Nanobody recognition of a ParB/Sulfiredoxin domain-containing protein from Longispora fulva

Target sequence: MMSEVFMLGPFLYPIAAALRVIEESEREPQPVSVYRAAVNAGILTLAGAWVEPPPGNVDRERAMEVDLTKPIIVMQLDRATMVIADGRHRLVKACVLGVRELPGYLLTAEEAESIKCLIAVEEG

Starting nanobody, numbered sequentially along the chain: QVQLQESGGGLVQAGGSLRLSCVASGRTFSDDAVVWFRQAPGKERKFVAAIHGENTEYAESVKGRFTISRDNAKNTVHLQMNSLKPEDTAVYYCHSFDRKTFKTYWGKGTQVTVSS

Backbone model:
């Protein structure tokens, strides 16, 4: 069974591993600013306009099917780098609906490092 | 008791226009996001247009042809549908979304049929 991952450069971050960190710490989700998260994810510009064309495989129509009560996952990778590991479609739906905050989990840089993997070496 | 009631559907020839309305009672929905969805027979319900405050968003298939608008004094949202195509044939549903609590309300739908 393929697991969901967040990929950045030569690294991947398994979402299942992020969820285990969250579960083991028994932390509660916190409010996350939709605007700031959407800018960080490349969904909105700093001016608050949609980035066009949409980044990746983001589909604003299909985003309307997701559940906004499911917390997003945010990772602080280092002092300057924060990424949205899970919840890009929830952010899109929130932007469409004008929702200002979503529930989210924040993983610290130490926690993100603990789940980070190198992408597997290809073998021909 | 919250109720949304759609109206303005009907039969129209391709190239024609219709104006749908969604009137809310039991709740003032001026602060809600209001969304039109449509569902053709045997198909999944699909997003058409949304409005919150003065901000609007449209599905690509309807941009330039449909306009969503809001009349808060009458607790009503409209969908002006121009240049209608047979592909627009569907039941159109009004959906209201409380942006703070995420509670939602649905209308019963209005049929739009576009003949060639």
């Amino acid at each position: 069974m393929m697991s969901e991952v967040f990929m950045l450069g030569p690294f991947l971050y398994p979402i299942a591993a992020a969820l285990r960190v969250i579960e083991e710490s028994e932390r509660e989700p916190q409010p996350v600013s939709v605007y700031r998260a959407a800018v960080n994810a490349g969904i909105l510009t700093l001016a608050g306009a949609w980035v066009e064309p949409p980044p990746g495989n983001v589909d604003r129509e299909r985003a309307m099917e997701v559940d906004l009560t499911k917390p997003i996952i945010v990772m602080q990778l280092d002092r300057a780098t924060m990424v949205i590991a899970d919840g890009r479609h929830r952010l899109v739906k929130a932007c469409v609906l004008g929702v200002r905050e979503l529930p989210g989990y924040l993983l610290t840089a130490e926690e993100a490092e603990s789940i980070k993997c190198l992408i597997a070496v290809e073998e021909g | 008791q919250v109720q949304l009631q759609e109206s303005g559907g009907g039969l129209v020839q391709a190239g024609g226009s219709l104006r749908l309305s969604c009137v809310a009672s039991g709740r003032t929905f001026s602060d809600d996001a209001v969304v039109w969805f449509r569902q053709a027979p045997g198909k999944e319900r699909k997003f058409v247009a949304a409005i919150h405050g003065e901000n609007t968003e449209y599905a690509e298939s309807v941009k330039g042809r449909f306009t969503i608008s809001r009349d808060n004094a009458k607790n009503t949202v409209h969908l002006q549908m121009n240049s209608l195509k047979p592909e627009d044939t569907a039941v159109y549903y009004c959906h209201s979304f409380d942006r703070k609590t995420f509670k939602t309300y649905w209308g019963k739908g209005t049929q739009v049929t576009v003949s060639s």

All structures and binding effects here are computed and have yet to be confirmed by experiment.

Step 1. The mutation Phe102→Leu alters a nanobody CDR3 residue that rests on target loop residues Leu68, Thr69 and Val99. Its predicted effect is favorable for binding, and the variant becomes the parent sequence. Leucine keeps the same partners, while nanobody Phe97 shifts from target Leu68 to Lys93 and nanobody Phe47 leaves target Val96. A branched aliphatic group probably fits this largely nonpolar patch better than a rigid ring.

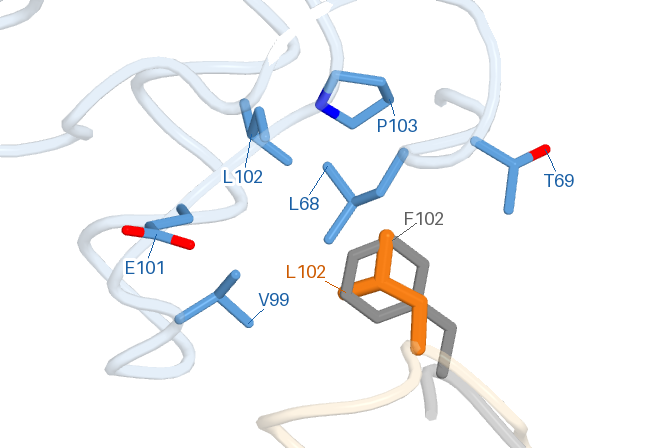
Phe102→Leu beside target Leu68, Thr69 and Val99, with the old side chain gray, the new one orange and target residues blue. In every panel, a dashed line is a polar contact in that particular model; only those that persist from model to model count as bonds in the text.

Step 2. Nanobody His52, in CDR2, lies against target Leu97 and Gly98, where a helix gives way to a loop. When His52→Tyr is introduced, the modelled complex is far weaker, and the mutation is dropped. No reliable binding geometry emerges; the longer ring may lack room so near the target backbone.

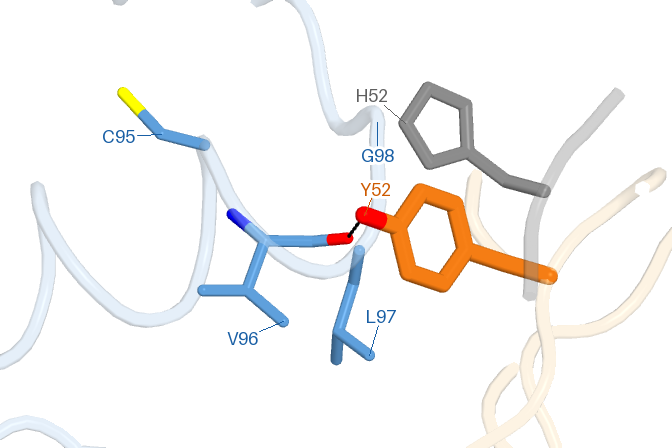
His52→Tyr with target Val96, Leu97 and Gly98.

Step 3. Nanobody Arg99, in CDR3, hydrogen-bonds to the backbone of target Gly98 and leans on Gly98 and Val99, despite the like charge of target Arg100 nearby. As a result of Arg99→Asp, much predicted affinity is lost, so arginine stays. The variant cannot be placed with confidence. Aspartate might seem to complement Arg100, but it probably lacks the reach and hydrogen-bond donors this loop requires.

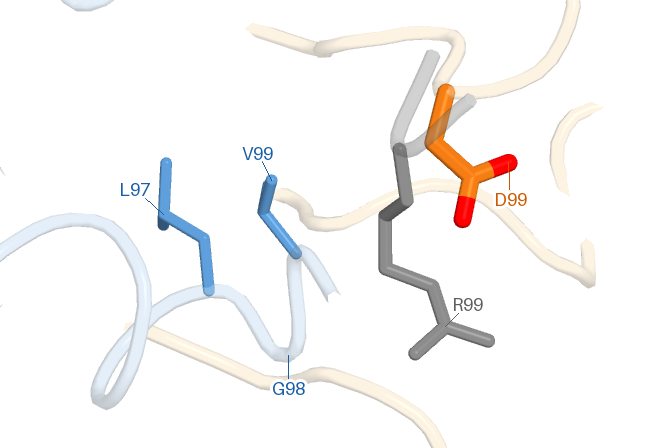
Arg99→Asp, laid onto the parent's pose, with target Leu97, Gly98 and Val99.

Step 4. Arg99→Tyr puts an aromatic ring in place of the same nanobody arginine on target Gly98 and Val99. The computed effect is strongly unfavorable, and the parent sequence stands. The binding mode is uncertain. Tyrosine can donate a hydrogen bond, but its stiff ring presumably cannot follow the path of arginine's flexible chain.

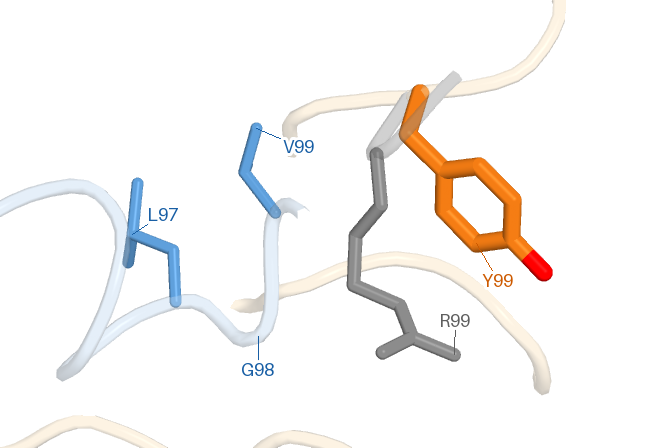
Arg99→Tyr, overlaid on the parent's pose, near target Leu97, Gly98 and Val99.

Step 5. Nanobody Leu102 covers target Leu68, Thr69 and Val99. With Leu102→Ala, the predicted complex is weaker, and leucine is retained. Alanine only grazes Val99. A new backbone hydrogen bond between nanobody Phe47 and target Glu65 apparently does not repay the lost nonpolar contact.

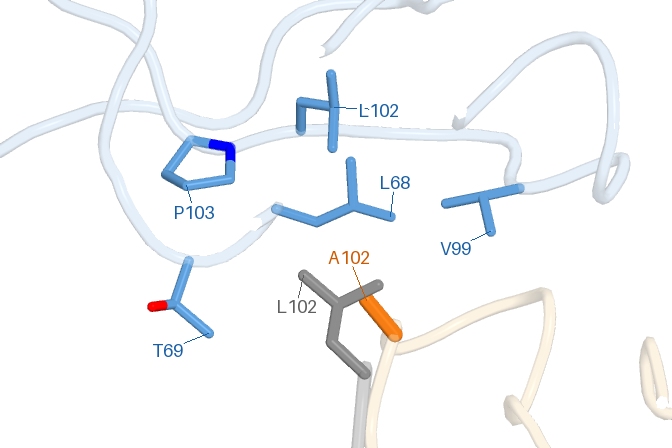
Leu102→Ala with target Leu68, Thr69 and Val99.

Step 6. In the parent sequence, CDR2 residue Glu57 touches Val96 of a target helix. Through Glu57→Tyr, predicted affinity is gained, and the mutation is carried forward. Tyrosine contacts target Trp50 as well as Val96, although nanobody Phe47 loses touch with target Glu61. An aromatic face likely suits these hydrophobic neighbors better than a carboxylate, which is costly to shield from water.

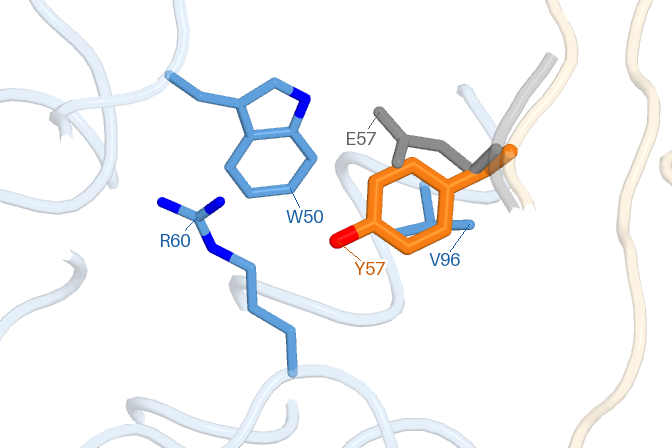
Glu57→Tyr among target Trp50, Arg60 and Val96.

Step 7. Ala33→Leu enlarges a nanobody CDR1 residue that meets target Leu97. The predicted effect on binding is highly unfavorable, so alanine remains. No dependable complex is obtained. The methyl group may already fill the available space, leaving a larger side chain to push the partners apart.

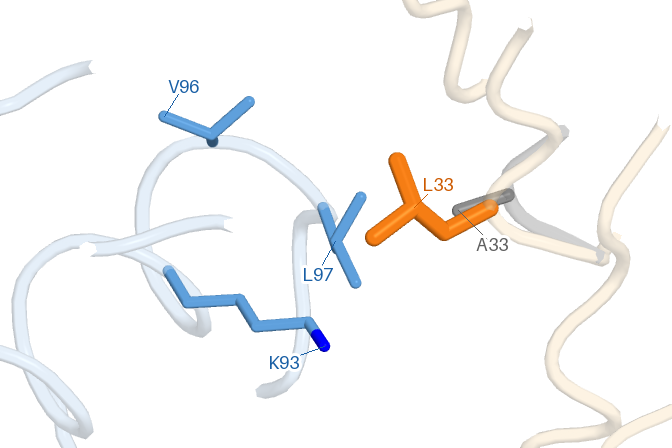
Ala33→Leu, superimposed on the parent's pose, with target Lys93, Val96 and Leu97.

Step 8. Nanobody Phe97, in CDR3, presses against target Lys93 and Leu97. When Phe97→Val is introduced, the modelled complex is tighter, and this variant becomes the parent sequence. Valine keeps only the Leu97 contact, but nanobody Arg99 gains a hydrogen bond to the backbone of that same target residue. Removing the ring may let CDR3 settle closer to the end of the helix.

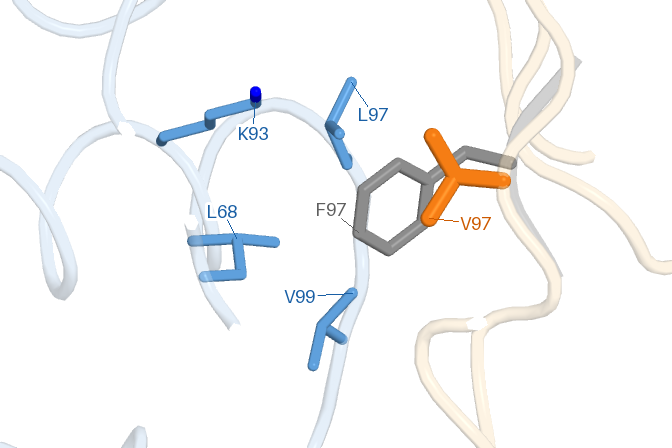
Phe97→Val with target Leu68, Lys93, Leu97 and Val99.

Step 9. Leu102→Phe restores the nanobody's original residue where leucine contacts target Leu68, Thr69 and Val99. As a result, predicted affinity falls sharply, and the reversion is discarded. The ring keeps Val99 but trades Leu68 and Thr69 for target Glu101, Leu102 and Pro103, and nanobody Arg99 loses its bond to target Leu97. Phenylalanine touches more of the target, yet seems to pull CDR3 out of position.

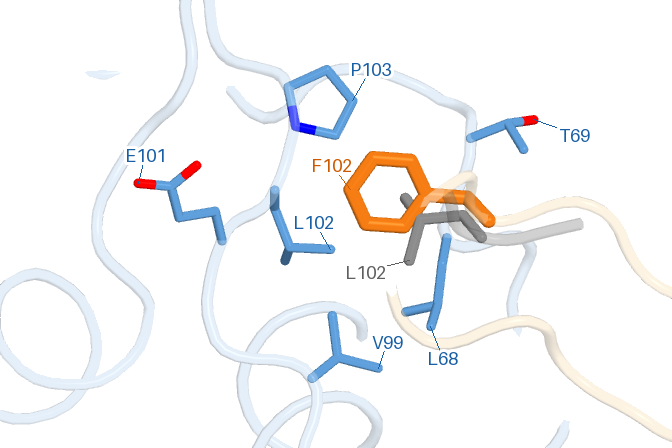
Leu102→Phe with target Leu68, Thr69, Val99, Glu101, Leu102 and Pro103.

Step 10. Ala50→Met lengthens a nanobody CDR2 residue that just brushes target Val96 and Leu97. The computed effect is markedly unfavorable, and alanine is kept. Methionine makes fuller contact with both residues, while nanobody Glu44 comes near the like-charged target Glu65. The added bulk may shift the nanobody, though the contacts alone do not explain so large a penalty.

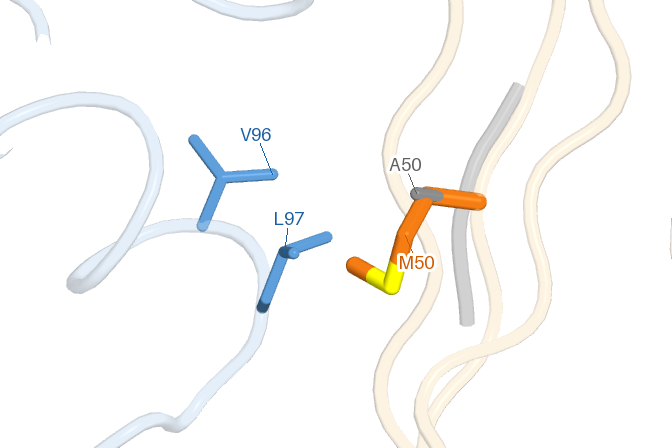
Ala50→Met beside target Val96 and Leu97.

Step 11. Nanobody Thr104, in CDR3, has no persistent contact with the target. With Thr104→Ser, the predicted complex is essentially no different, and the parent sequence is unchanged. Serine also stays clear of the target, so the missing methyl group probably matters little.

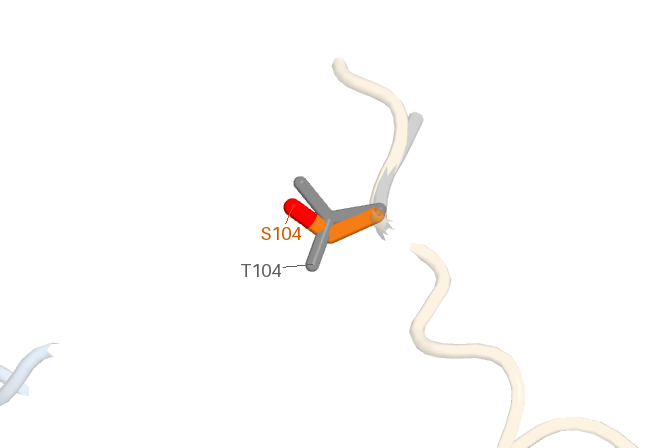
Thr104→Ser, with no target residue close enough to be drawn.

Step 12. Leu102→Gly removes the nanobody side chain that lies over target Leu68, Thr69 and Val99. Predicted affinity is lost, and leucine stays. Glycine forms a backbone-to-backbone hydrogen bond with target Glu101, as nanobody Arg99 does with target Arg100. Nanobody Tyr57 also bonds to the backbone of target Glu61, and nanobody Val35 reaches target Leu97. These additions apparently cannot offset an uncovered patch and a more flexible loop.

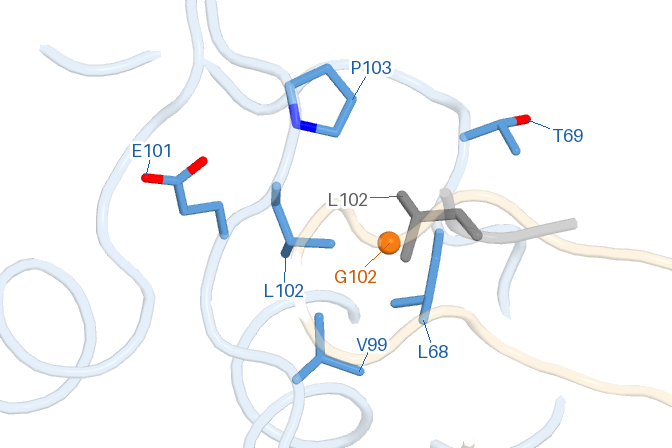
Leu102→Gly with target Leu68, Thr69, Val99 and Glu101.

Step 13. Arg99→Phe replaces a nanobody side chain that now hydrogen-bonds to the backbone of target Leu97 and Gly98 and lies along Val99. The predicted effect is strongly unfavorable, and the mutation is rejected. No trustworthy pose is found. Phenylalanine offers nonpolar surface but no side-chain donor, which suggests that packing alone is insufficient here.

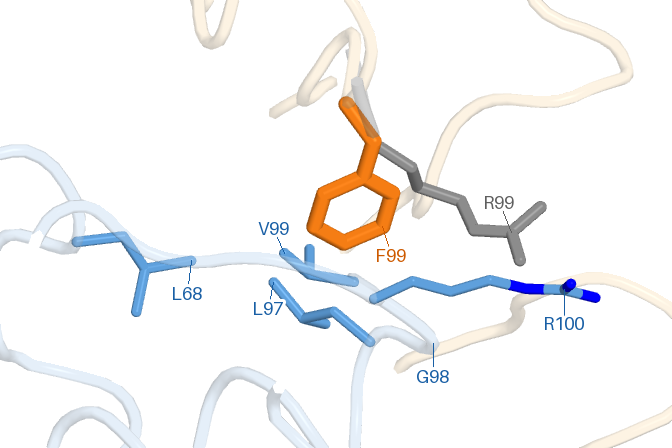
Arg99→Phe, laid onto the parent's pose, with target Leu97, Gly98, Val99 and Arg100.

Step 14. Nanobody Tyr57 rests on target Val96, its Trp50 contact no longer evident in the current parent sequence. When Tyr57→Ile is introduced, the modelled complex is much weaker, so tyrosine is retained. Isoleucine still touches Val96; elsewhere, nanobody Phe37 loses target Met64 and nanobody Leu102 gains target Pro103. Hydrophobicity alone seems inadequate, and the branched side chain may tilt the nanobody where a flat ring does not.

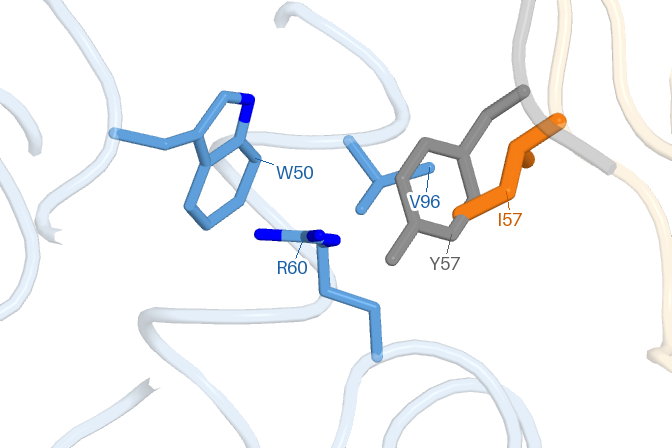
Tyr57→Ile with target Trp50, Arg60 and Val96.

Step 15. Arg99→Tyr is tried in the present parent sequence, where the nanobody arginine bonds to the backbone of target Leu97 and Gly98. Predicted affinity drops steeply, and arginine is kept. As in step 4, the placement is unreliable, so the mutations adopted at nanobody positions 57 and 97 do not appear to make a ring acceptable here.

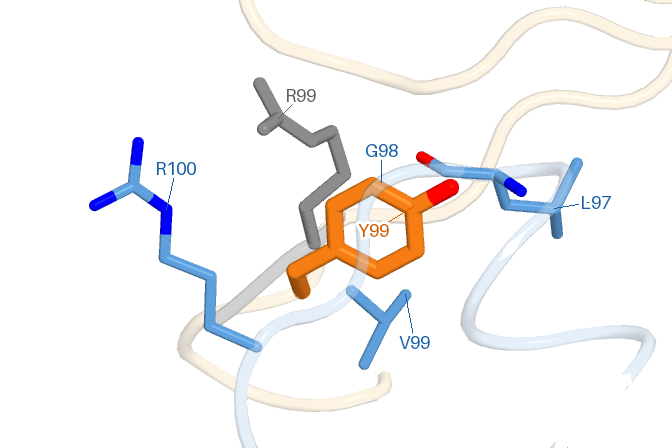
Arg99→Tyr, overlaid on the parent's pose, with target Leu97, Gly98, Val99 and Arg100.

Step 16. His52→Ile makes the nanobody residue facing target Leu97 and Gly98 aliphatic. The computed effect is very unfavorable, and histidine remains. Isoleucine exchanges Gly98 for target Val96. Nanobody Arg99 moves away from target Arg100 and loses its bond to target Leu97, while nanobody Leu102 leaves target Thr69. Together with step 2, this suggests that histidine's compact polar ring helps seat CDR3 as well as CDR2.

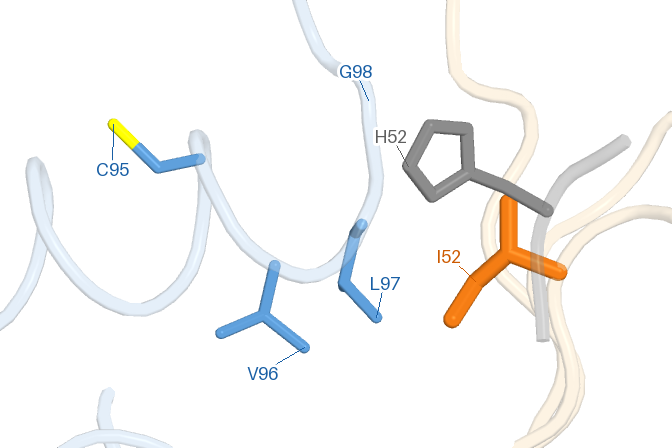
His52→Ile beside target Val96, Leu97 and Gly98.

Step 17. Arg99→Ser puts a small hydroxyl-bearing residue where the nanobody arginine engages target Leu97, Gly98 and Val99. The predicted complex is far weaker, and the parent sequence stands. No well-defined pose results. Serine avoids repulsion from target Arg100, but is probably too short to reproduce arginine's hydrogen bonds and packing.

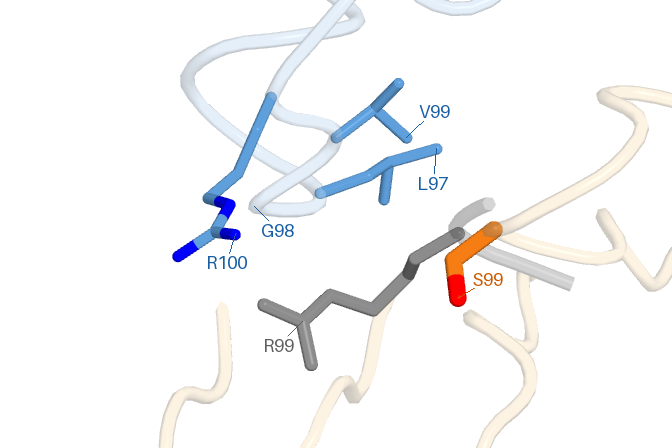
Arg99→Ser with target Leu97, Gly98, Val99 and Arg100.

Step 18. Nanobody Tyr57 lies on target Val96. As a result of Tyr57→His, predicted affinity is neither appreciably gained nor lost, and tyrosine is kept. Histidine preserves the Val96 contact, while nanobody Lys46 approaches the like-charged target Arg62. Given the results for glutamate and isoleucine, a flat aromatic ring seems to matter more than tyrosine's hydroxyl.

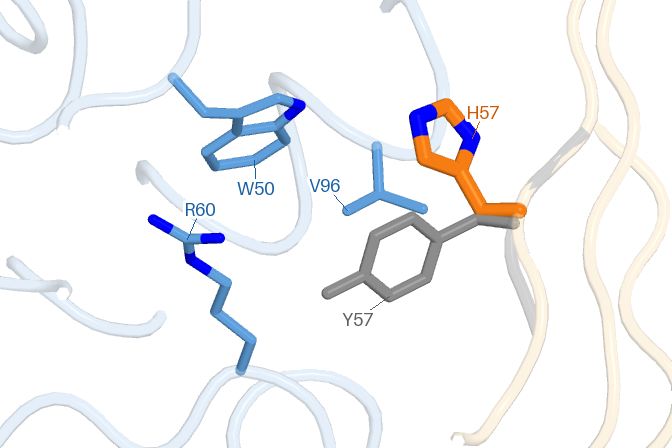
Tyr57→His with target Trp50, Arg60 and Val96.

The best design is the parent sequence established in step 8, carrying Glu57→Tyr, Phe97→Val and Phe102→Leu. It is predicted to bind far better than the starting nanobody, and its interface is modelled with confidence.

Final sequence: QVQLQESGGGLVQAGGSLRLSCVASGRTFSDDAVVWFRQAPGKERKFVAAIHGENTYYAESVKGRFTISRDNAKNTVHLQMNSLKPEDTAVYYCHSVDRKTLKTYWGKGTQVTVSS

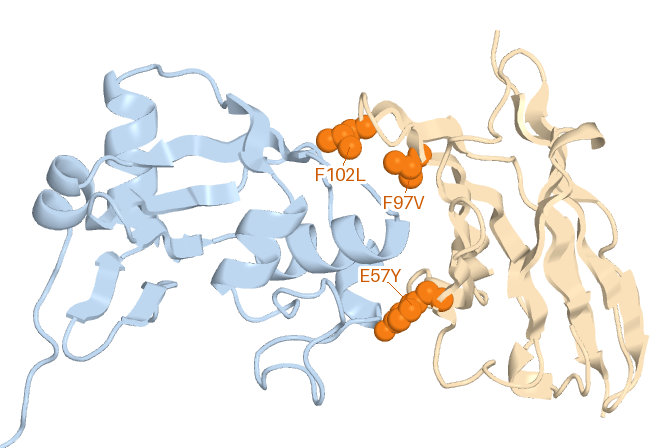
The whole final complex, with the target pale blue, the nanobody pale orange and the side chains that differ from the start as orange spheres.

The predictions favor a binder that closely fits target Val96 to Val99, across the end of a helix and the following loop. Nanobody position 99 calls for arginine, whose long chain lies along the loop and hydrogen-bonds to its backbone. Position 52 favors histidine against target Leu97 and Gly98, and position 57 favors tyrosine or histidine on target Val96. Modest aliphatic groups do best at the other sensitive nanobody positions: alanine at 33 and 50, valine at 97, and leucine at 102 to cover target Leu68, Thr69 and Val99. Nanobody Val35, Phe37 and Phe47 gather around target Met64, and nanobody Glu60 makes a backbone hydrogen bond with target Glu61, although no mutation tests these positions.

The same predictions argue against enlarging nanobody positions 33 and 50, placing phenylalanine at 97 or 102, shrinking Leu102, putting glutamate or isoleucine at 57, exchanging His52 for tyrosine or isoleucine, and giving up Arg99 to escape a nearby like charge. Extra contacts appear to help only when the rest of the interface stays well seated.